# A nanobody against a Vigna CSD domain-containing protein

The target is a CSD domain-containing protein from Vigna.

Target sequence: MADTPRSKGTVKWFNQDKGFGFITPQDGSSDVFVHYTAIRSDGYRSLTDGQSVEYLIVYENDGRPSAVDVTLATTGDVTSATTGEVTPATTGEVTPAV

Starting nanobody, numbered sequentially: QVQLQESGGGLVQAGGSLRLSCAASGRSFKPISMGWYRQAPGKERELVATIDSEGGTRYADSVRGRFTIARDNAKNTVYLQMNSLNPEDTAVYYCNADIWGIVPLGYYEYWGQGTQVTVSS

Backbone model:
């Protein structure tokens, strides 16, 4: 069990040729930088746009957030919640059309 | 704001060499990555070489062993040494920088305007 809560987010984009990208945090905070070396992997270290991920945040000396120990979100965390909730937004529609 | 200015392009005979330079000016010159792309007529822009903030380099297979990317942080400049040029290297070469800025916080990608390299047979 991790002592520090892991952050959750969605890969905003990842450039496989350059080996870095950004994660959009689930909580709406600022995008988090991810370098391929931070991806926990038994093999190929890459991410796909739109993937759900878990990670730890560290901050550069200037306050920029970076991800470390990045893993793909498990099916239980993302698939069961997200797939089962494919219809409206979590707390109803944010659009007041109704 | 970062501005990138390429130089060193031109016409060269096959088998010859050129050295491209890309000078960066502006705030926050510590890019995540800098590199060179090229675009030949009728083709898509392609990666040629990159260098990251730790000095790690990557090259397209077509230029490996012939081209060398290097960085001079004191001058805020990245270089591409191109040896053993052949006509297939003819293209516009673009400098590229990836900046993770803090005012405002965000990722910014910058491109130079390009420098023509023409290799005659």

All structures and effects on binding come from computation and have not been tested experimentally.

## The target's aromatic patch

Candidate 1 makes the CDR3 replacements I102L and Y107V, and predicted binding goes down. In the starting design, I102 rests on target D62 and R64, while Y107 covers target W13, F20 and F22. Valine probably cannot span three rings, but the candidate has no reliable pose to confirm this.

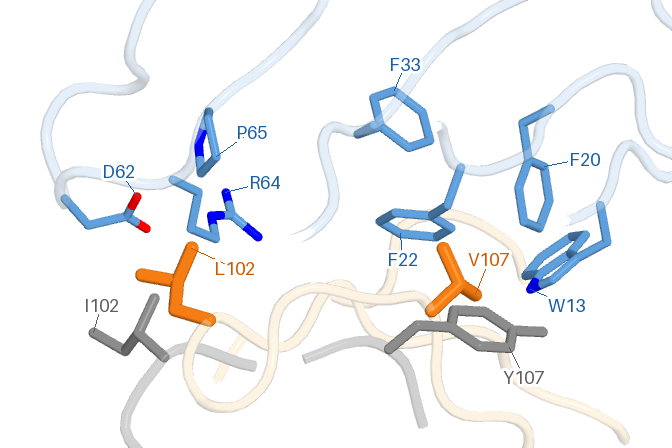
Y107V and I102L overlaid on the earlier pose near target W13, F20, F22, D62 and R64, with old side chains gray, new ones orange and target residues blue. In every panel, a dashed line is a polar contact in that particular model; some don't hold up in repeat predictions, and the text doesn't count them.

Candidate 2 combines I32L in CDR1 with D98N and L105E in CDR3, and the predicted effect is negative. Originally, I32 lies against target F20 and F33, D98 forms a salt bridge with target K18, and L105 contacts target R64 and P65. Asparagine cannot supply the bridge's charge, although an uncertain pose leaves the cause open.

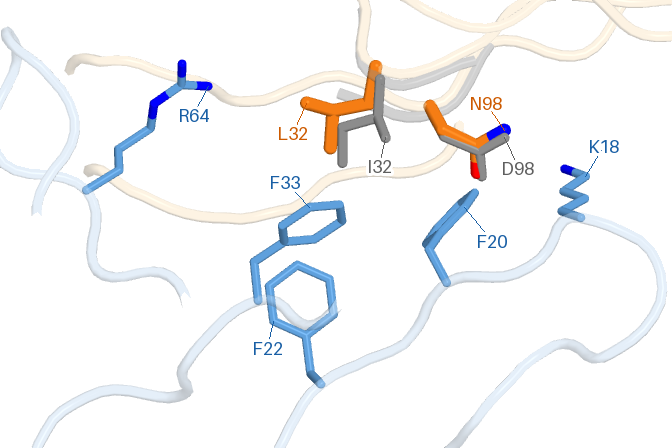
I32L and D98N overlaid on the earlier pose near target K18, F20 and F33.

## The target's Q16 to K18 loop and nearby Y36

With S33T in CDR1 and R58Y in CDR2, candidate 3 is predicted to bind more tightly and becomes the current lead. Threonine, one methyl group larger, packs against target F20, which serine only grazes. Tyrosine keeps arginine's contact with target D17 but gives up hydrogen bonds to the backbone of Q16 and D17. As the pose shifts, binder T50 meets target K18 and binder W100 loses its hydrogen bond to target R64. Added packing may outweigh the lost bonds.

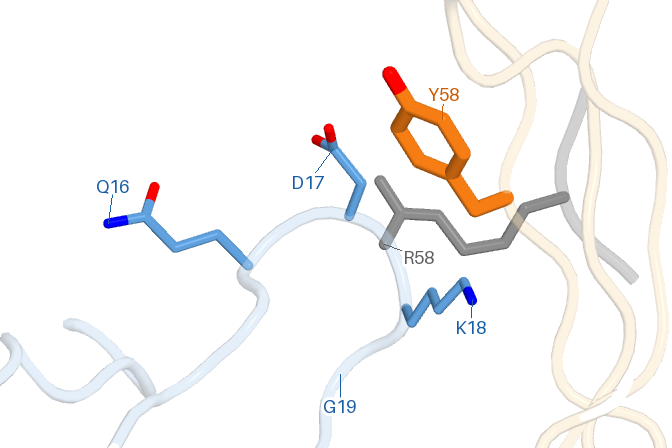
R58Y beside target Q16, D17 and K18.

In candidate 4, P31I in CDR1 and G56F in CDR2 are a predicted gain for binding, and both carry forward. Position 31 makes no lasting contact either way, while the new ring at 56 just reaches target Y36. The pose adjusts, and binder W100 hydrogen-bonds to the backbone of target D62. Neither replacement can be credited separately.

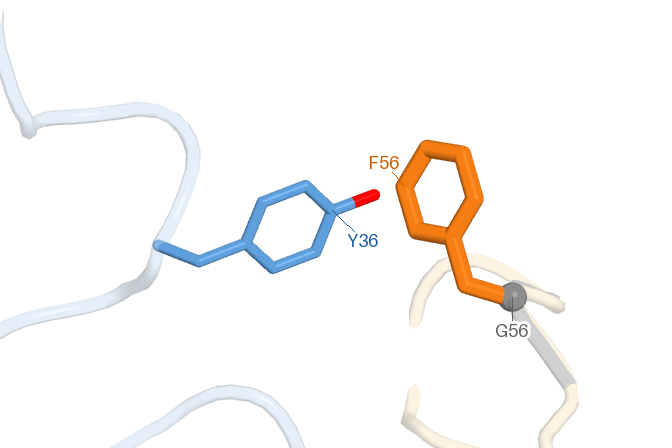
G56F near target Y36, with the old binder overlaid on the new pose.

Candidate 5 carries Y58R with I99V and P104G in CDR3, and predicted binding falls sharply. Neither CDR3 position has a steady contact before or after. Arginine regains its backbone hydrogen bonds, but in the shifted pose binder T33 leaves target F20, binder T50 leaves target K18, and framework Y37 loses its hydrogen bond to that lysine. These losses may exceed what arginine recovers.

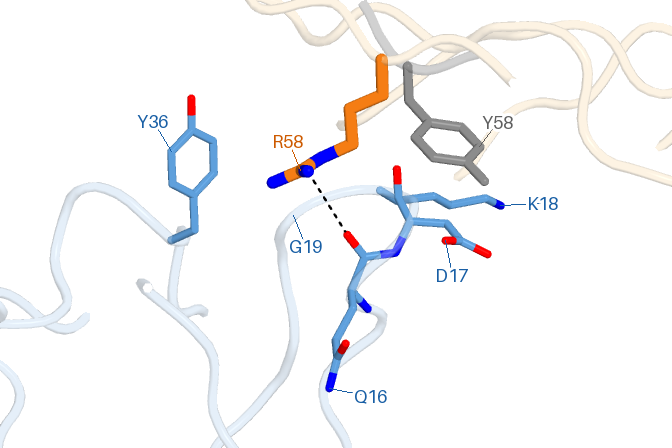
Y58R beside target Q16, D17 and K18.

Candidate 6 pairs T33S with Y58K, to negative predicted effect. Lysine adds a salt bridge to target D17, but serine only brushes target F20, and the same Y37 and T50 contacts with target K18 disappear. A new charge pair need not pay for disturbed neighbors.

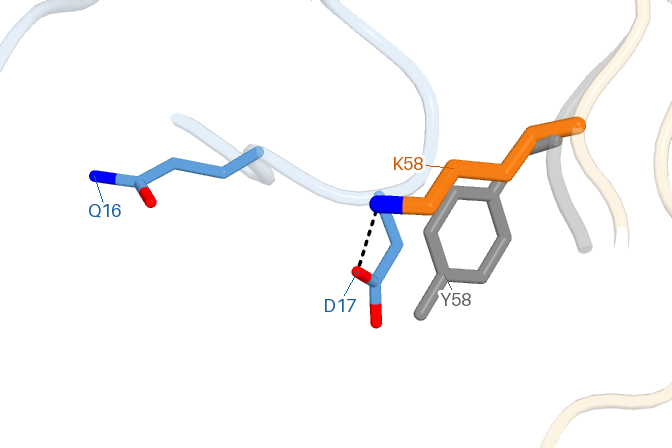
Y58K beside target Q16 and D17.

Candidate 7, containing T33S, Y58R and L105R, is expected to bind more loosely. Serine keeps the contact with target F20 this time. R58 bonds to the backbone of target Q16 and D17, and R105 trades leucine's faint contact with target D62 for a hydrogen bond to the G63 backbone. However, binder Y37 and T50 again lose those K18 contacts, and W100 loses its bond to target D62.

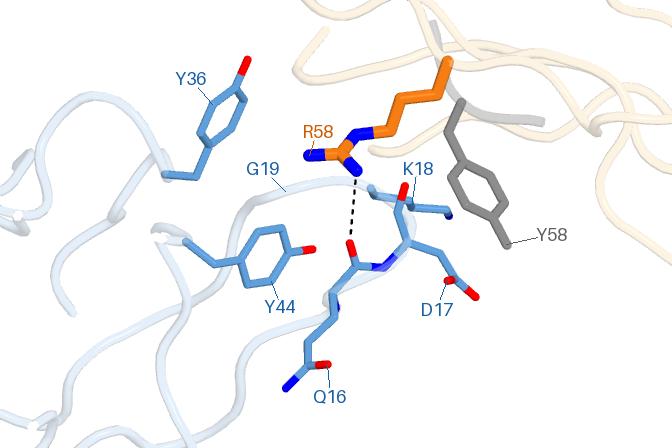
Y58R with target Q16, D17, K18 and Y36.

## Around target K18 and H35

In candidate 8, T33S, Y58F and D98Y are a large predicted loss. In the current lead, T33 and D98 touch target F20, Y58 lies on target D17, and D98 pairs with target K18. No dependable pose emerges, but exchanging a compact acid for a bulky neutral ring plausibly costs both charge pairing and fit.

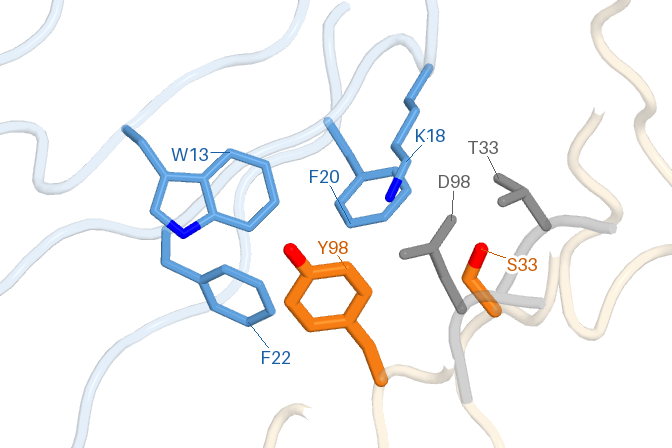
D98Y and T33S near target W13, K18, F20 and F22.

Candidate 9 introduces D52T and F56W in CDR2 along with D98F, and predicted binding drops steeply. The current lead's D52 hydrogen-bonds to target H35, and its F56 skims target Y36. The new contacts cannot be modeled with confidence. Phenylalanine at 98 rules out the salt bridge to target K18, though the CDR2 replacements may also contribute.

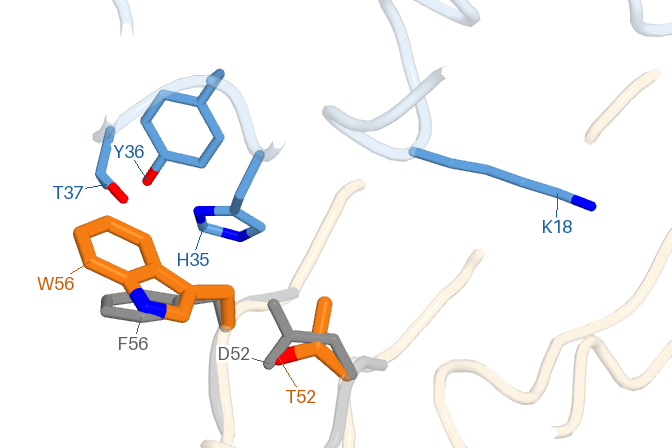
F56W and D52T overlaid on the earlier pose near target K18, H35 and Y36.

Candidate 10 has Y58R and L105R, whose predicted effect is strongly negative. The arginines bond to the backbone of target Q16 and G63, respectively, while binder Y37 loses its bond to target K18 and T50 its packing there. This is candidate 7 with T33 retained, yet it fares worse, so threonine is not an advantage in every setting.

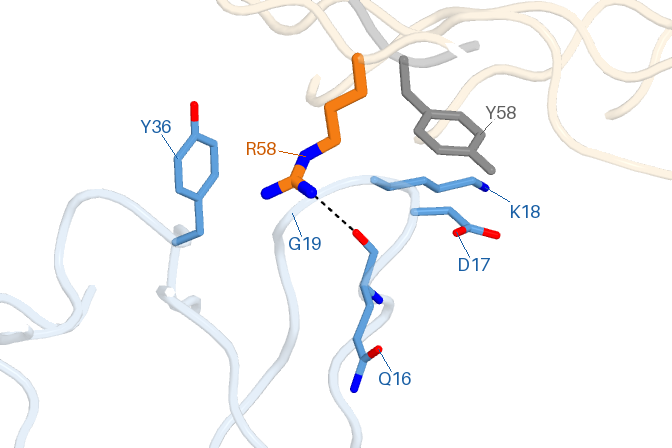
Y58R near target Q16, D17, K18 and G19.

## The target's aromatic residues and their surroundings

With I32V and F56L, candidate 11 is predicted to bind far more loosely. Both side chains shrink, one where I32 meets target F20 and F33, the other where F56 approaches target Y36. Reduced hydrophobic coverage is a reasonable explanation, although the pose is too uncertain to show it.

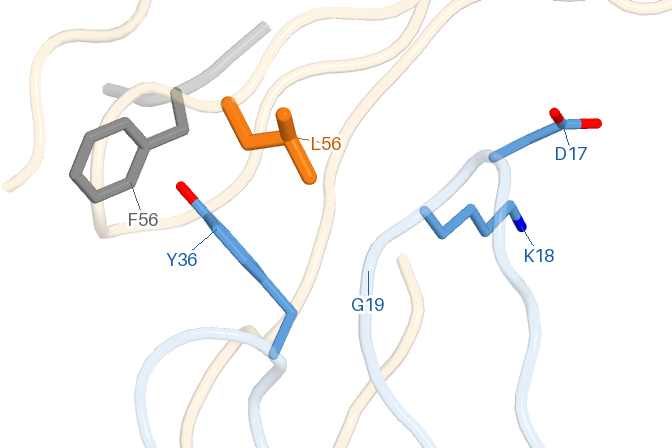
F56L near target K18, G19 and Y36.

In candidate 12, K30M in CDR1, D52E and Y107L are a major predicted loss. The current lead's K30 rests on target D62, and methionine removes the positive charge beside that acid. Glutamate lengthens the partner of target H35, and leucine removes the ring lying on target W13, F20 and F22. With no trustworthy pose, any of these could matter.

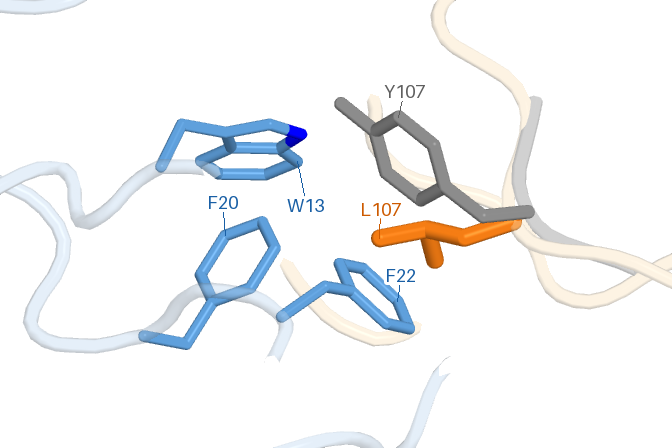
Y107L overlaid on the earlier pose near target W13, F20 and F22.

Candidate 13 combines L105F and Y107V, and predicted binding moves far downward. The nanobody adopts a different pose. F105 packs on target F22, whereas leucine grazes target D62, and V107 keeps target F20 and F22 but misses W13. A ring at 105 apparently does not substitute for one at 107.

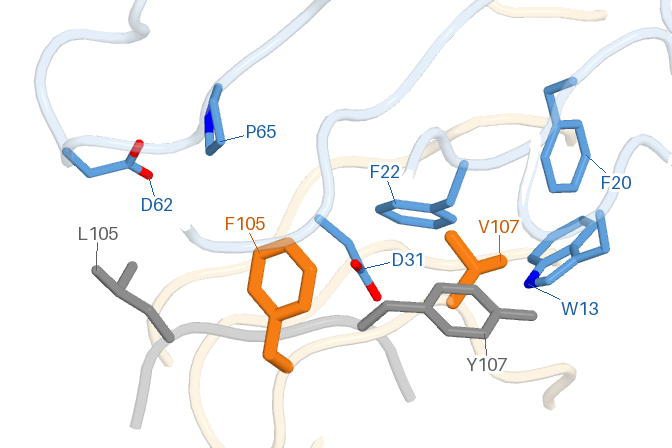
Y107V and L105F near target W13, F20, F22 and D62.

Candidate 14 restores two starting residues through F56G and Y58R, with a strongly negative predicted effect. Glycine still skims target Y36 and arginine recovers its backbone bonds, but the Y37 hydrogen bond and T50 packing with target K18 vanish again. Because T33 and I31 remain, the result supports the value of the two CDR2 rings as a pair.

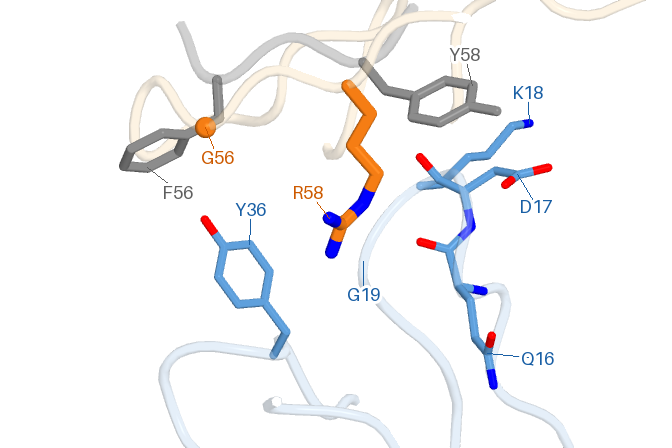
Y58R and F56G near target Q16, D17, K18 and Y36.

## CDR3 and its neighboring loops

Candidate 15, containing G101D, P104L and G106D in CDR3, is predicted to bind more tightly and becomes the current lead. None of these positions contacts the target steadily, before or after, and binder W100 loses its packing on target F22. The contacts do not explain the gain. Replacing two glycines and a proline might change the loop's preferred shape.

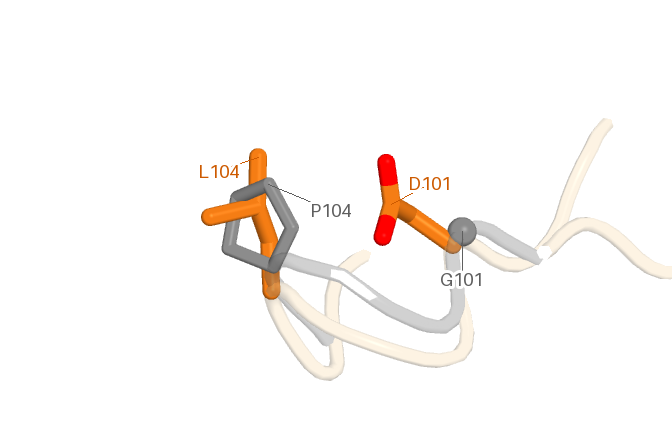
G101D and P104L, with no target residue close enough to draw.

In candidate 16, D98L and Y107F are a large predicted loss, and no credible pose is found. Phenylalanine retains the ring that covers target W13, F20 and F22, dropping only a hydroxyl. Leucine cannot form the salt bridge to target K18, which makes it the likelier cause, though the two are not separated.

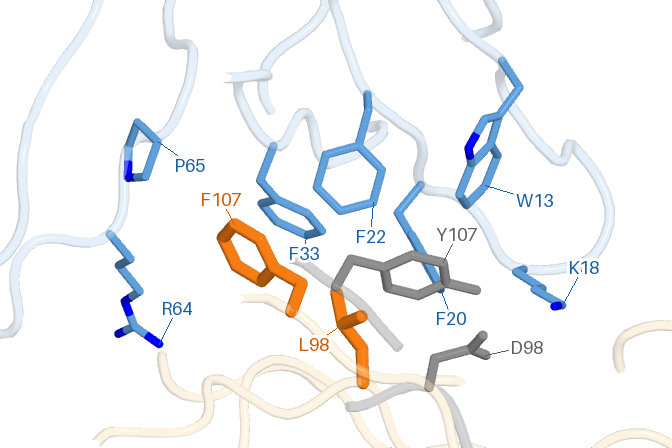
Y107F and D98L near target W13, K18, F20 and F22.

Candidate 17 makes I32F and D52L, and predicted binding declines sharply. Phenylalanine may crowd the space isoleucine fills against target F20 and F33, while leucine's side chain cannot hydrogen-bond to target H35. Both explanations remain tentative because the pose is unresolved.

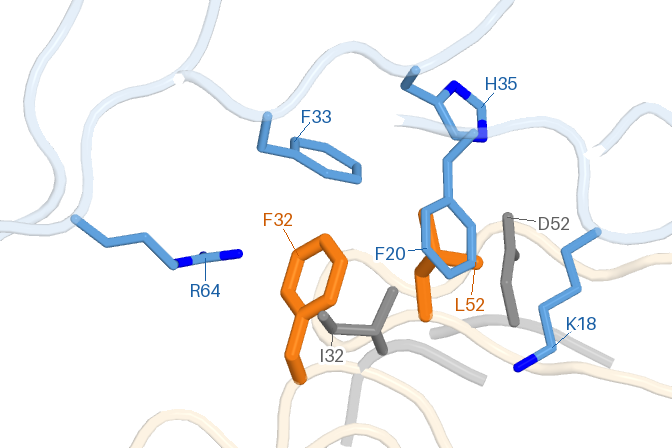
I32F and D52L near target F20, F33 and H35.

## What the target wants from a binder

Candidate 15 is the best design overall, carrying P31I, S33T, G56F, R58Y, G101D, P104L and G106D. It is predicted to bind far better than the starting nanobody, with moderate confidence in the modeled interface.

Final sequence: QVQLQESGGGLVQAGGSLRLSCAASGRSFKIITMGWYRQAPGKERELVATIDSEGFTYYADSVRGRFTIARDNAKNTVYLQMNSLNPEDTAVYYCNADIWDIVLLDYYEYWGQGTQVTVSS

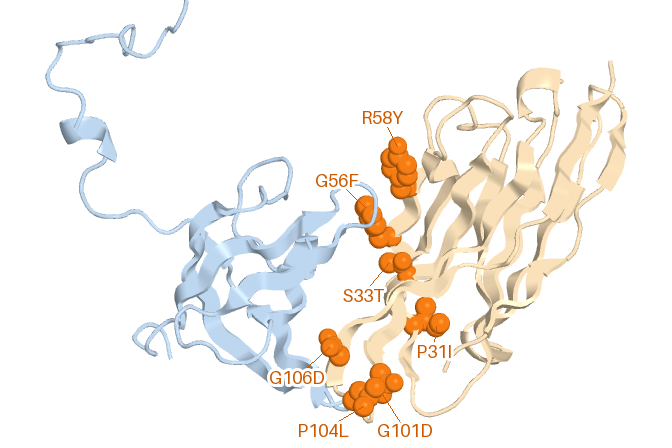
The final complex, with the target pale blue, the binder pale orange and side chains that differ from the start shown as orange spheres.

The predictions favor hydrophobic coverage of the target's aromatic patch: binder Y107 across W13, F20 and F22, I32 against F20 and F33, and T33 beside F20. They also favor surrounding target K18 with the binder's acidic D98 and E109, hydrogen-bonding Y37 and N96, and packing from T50.

In CDR2, the favored combination is aspartate at 52 for target H35, tyrosine at 58 against D17, and phenylalanine at 56, which in the final model lies on K18, G19 and Y36. Binder W100 holds the target's D62 to P65 segment, supported by K30, I102 and L105.

The predictions discourage removing the charge at 98, putting smaller aliphatic residues at 107, altering I32 or D52, and exchanging Y58 for a basic residue, even one that adds polar bonds. Every candidate changes several positions, so these preferences are inferences from combinations.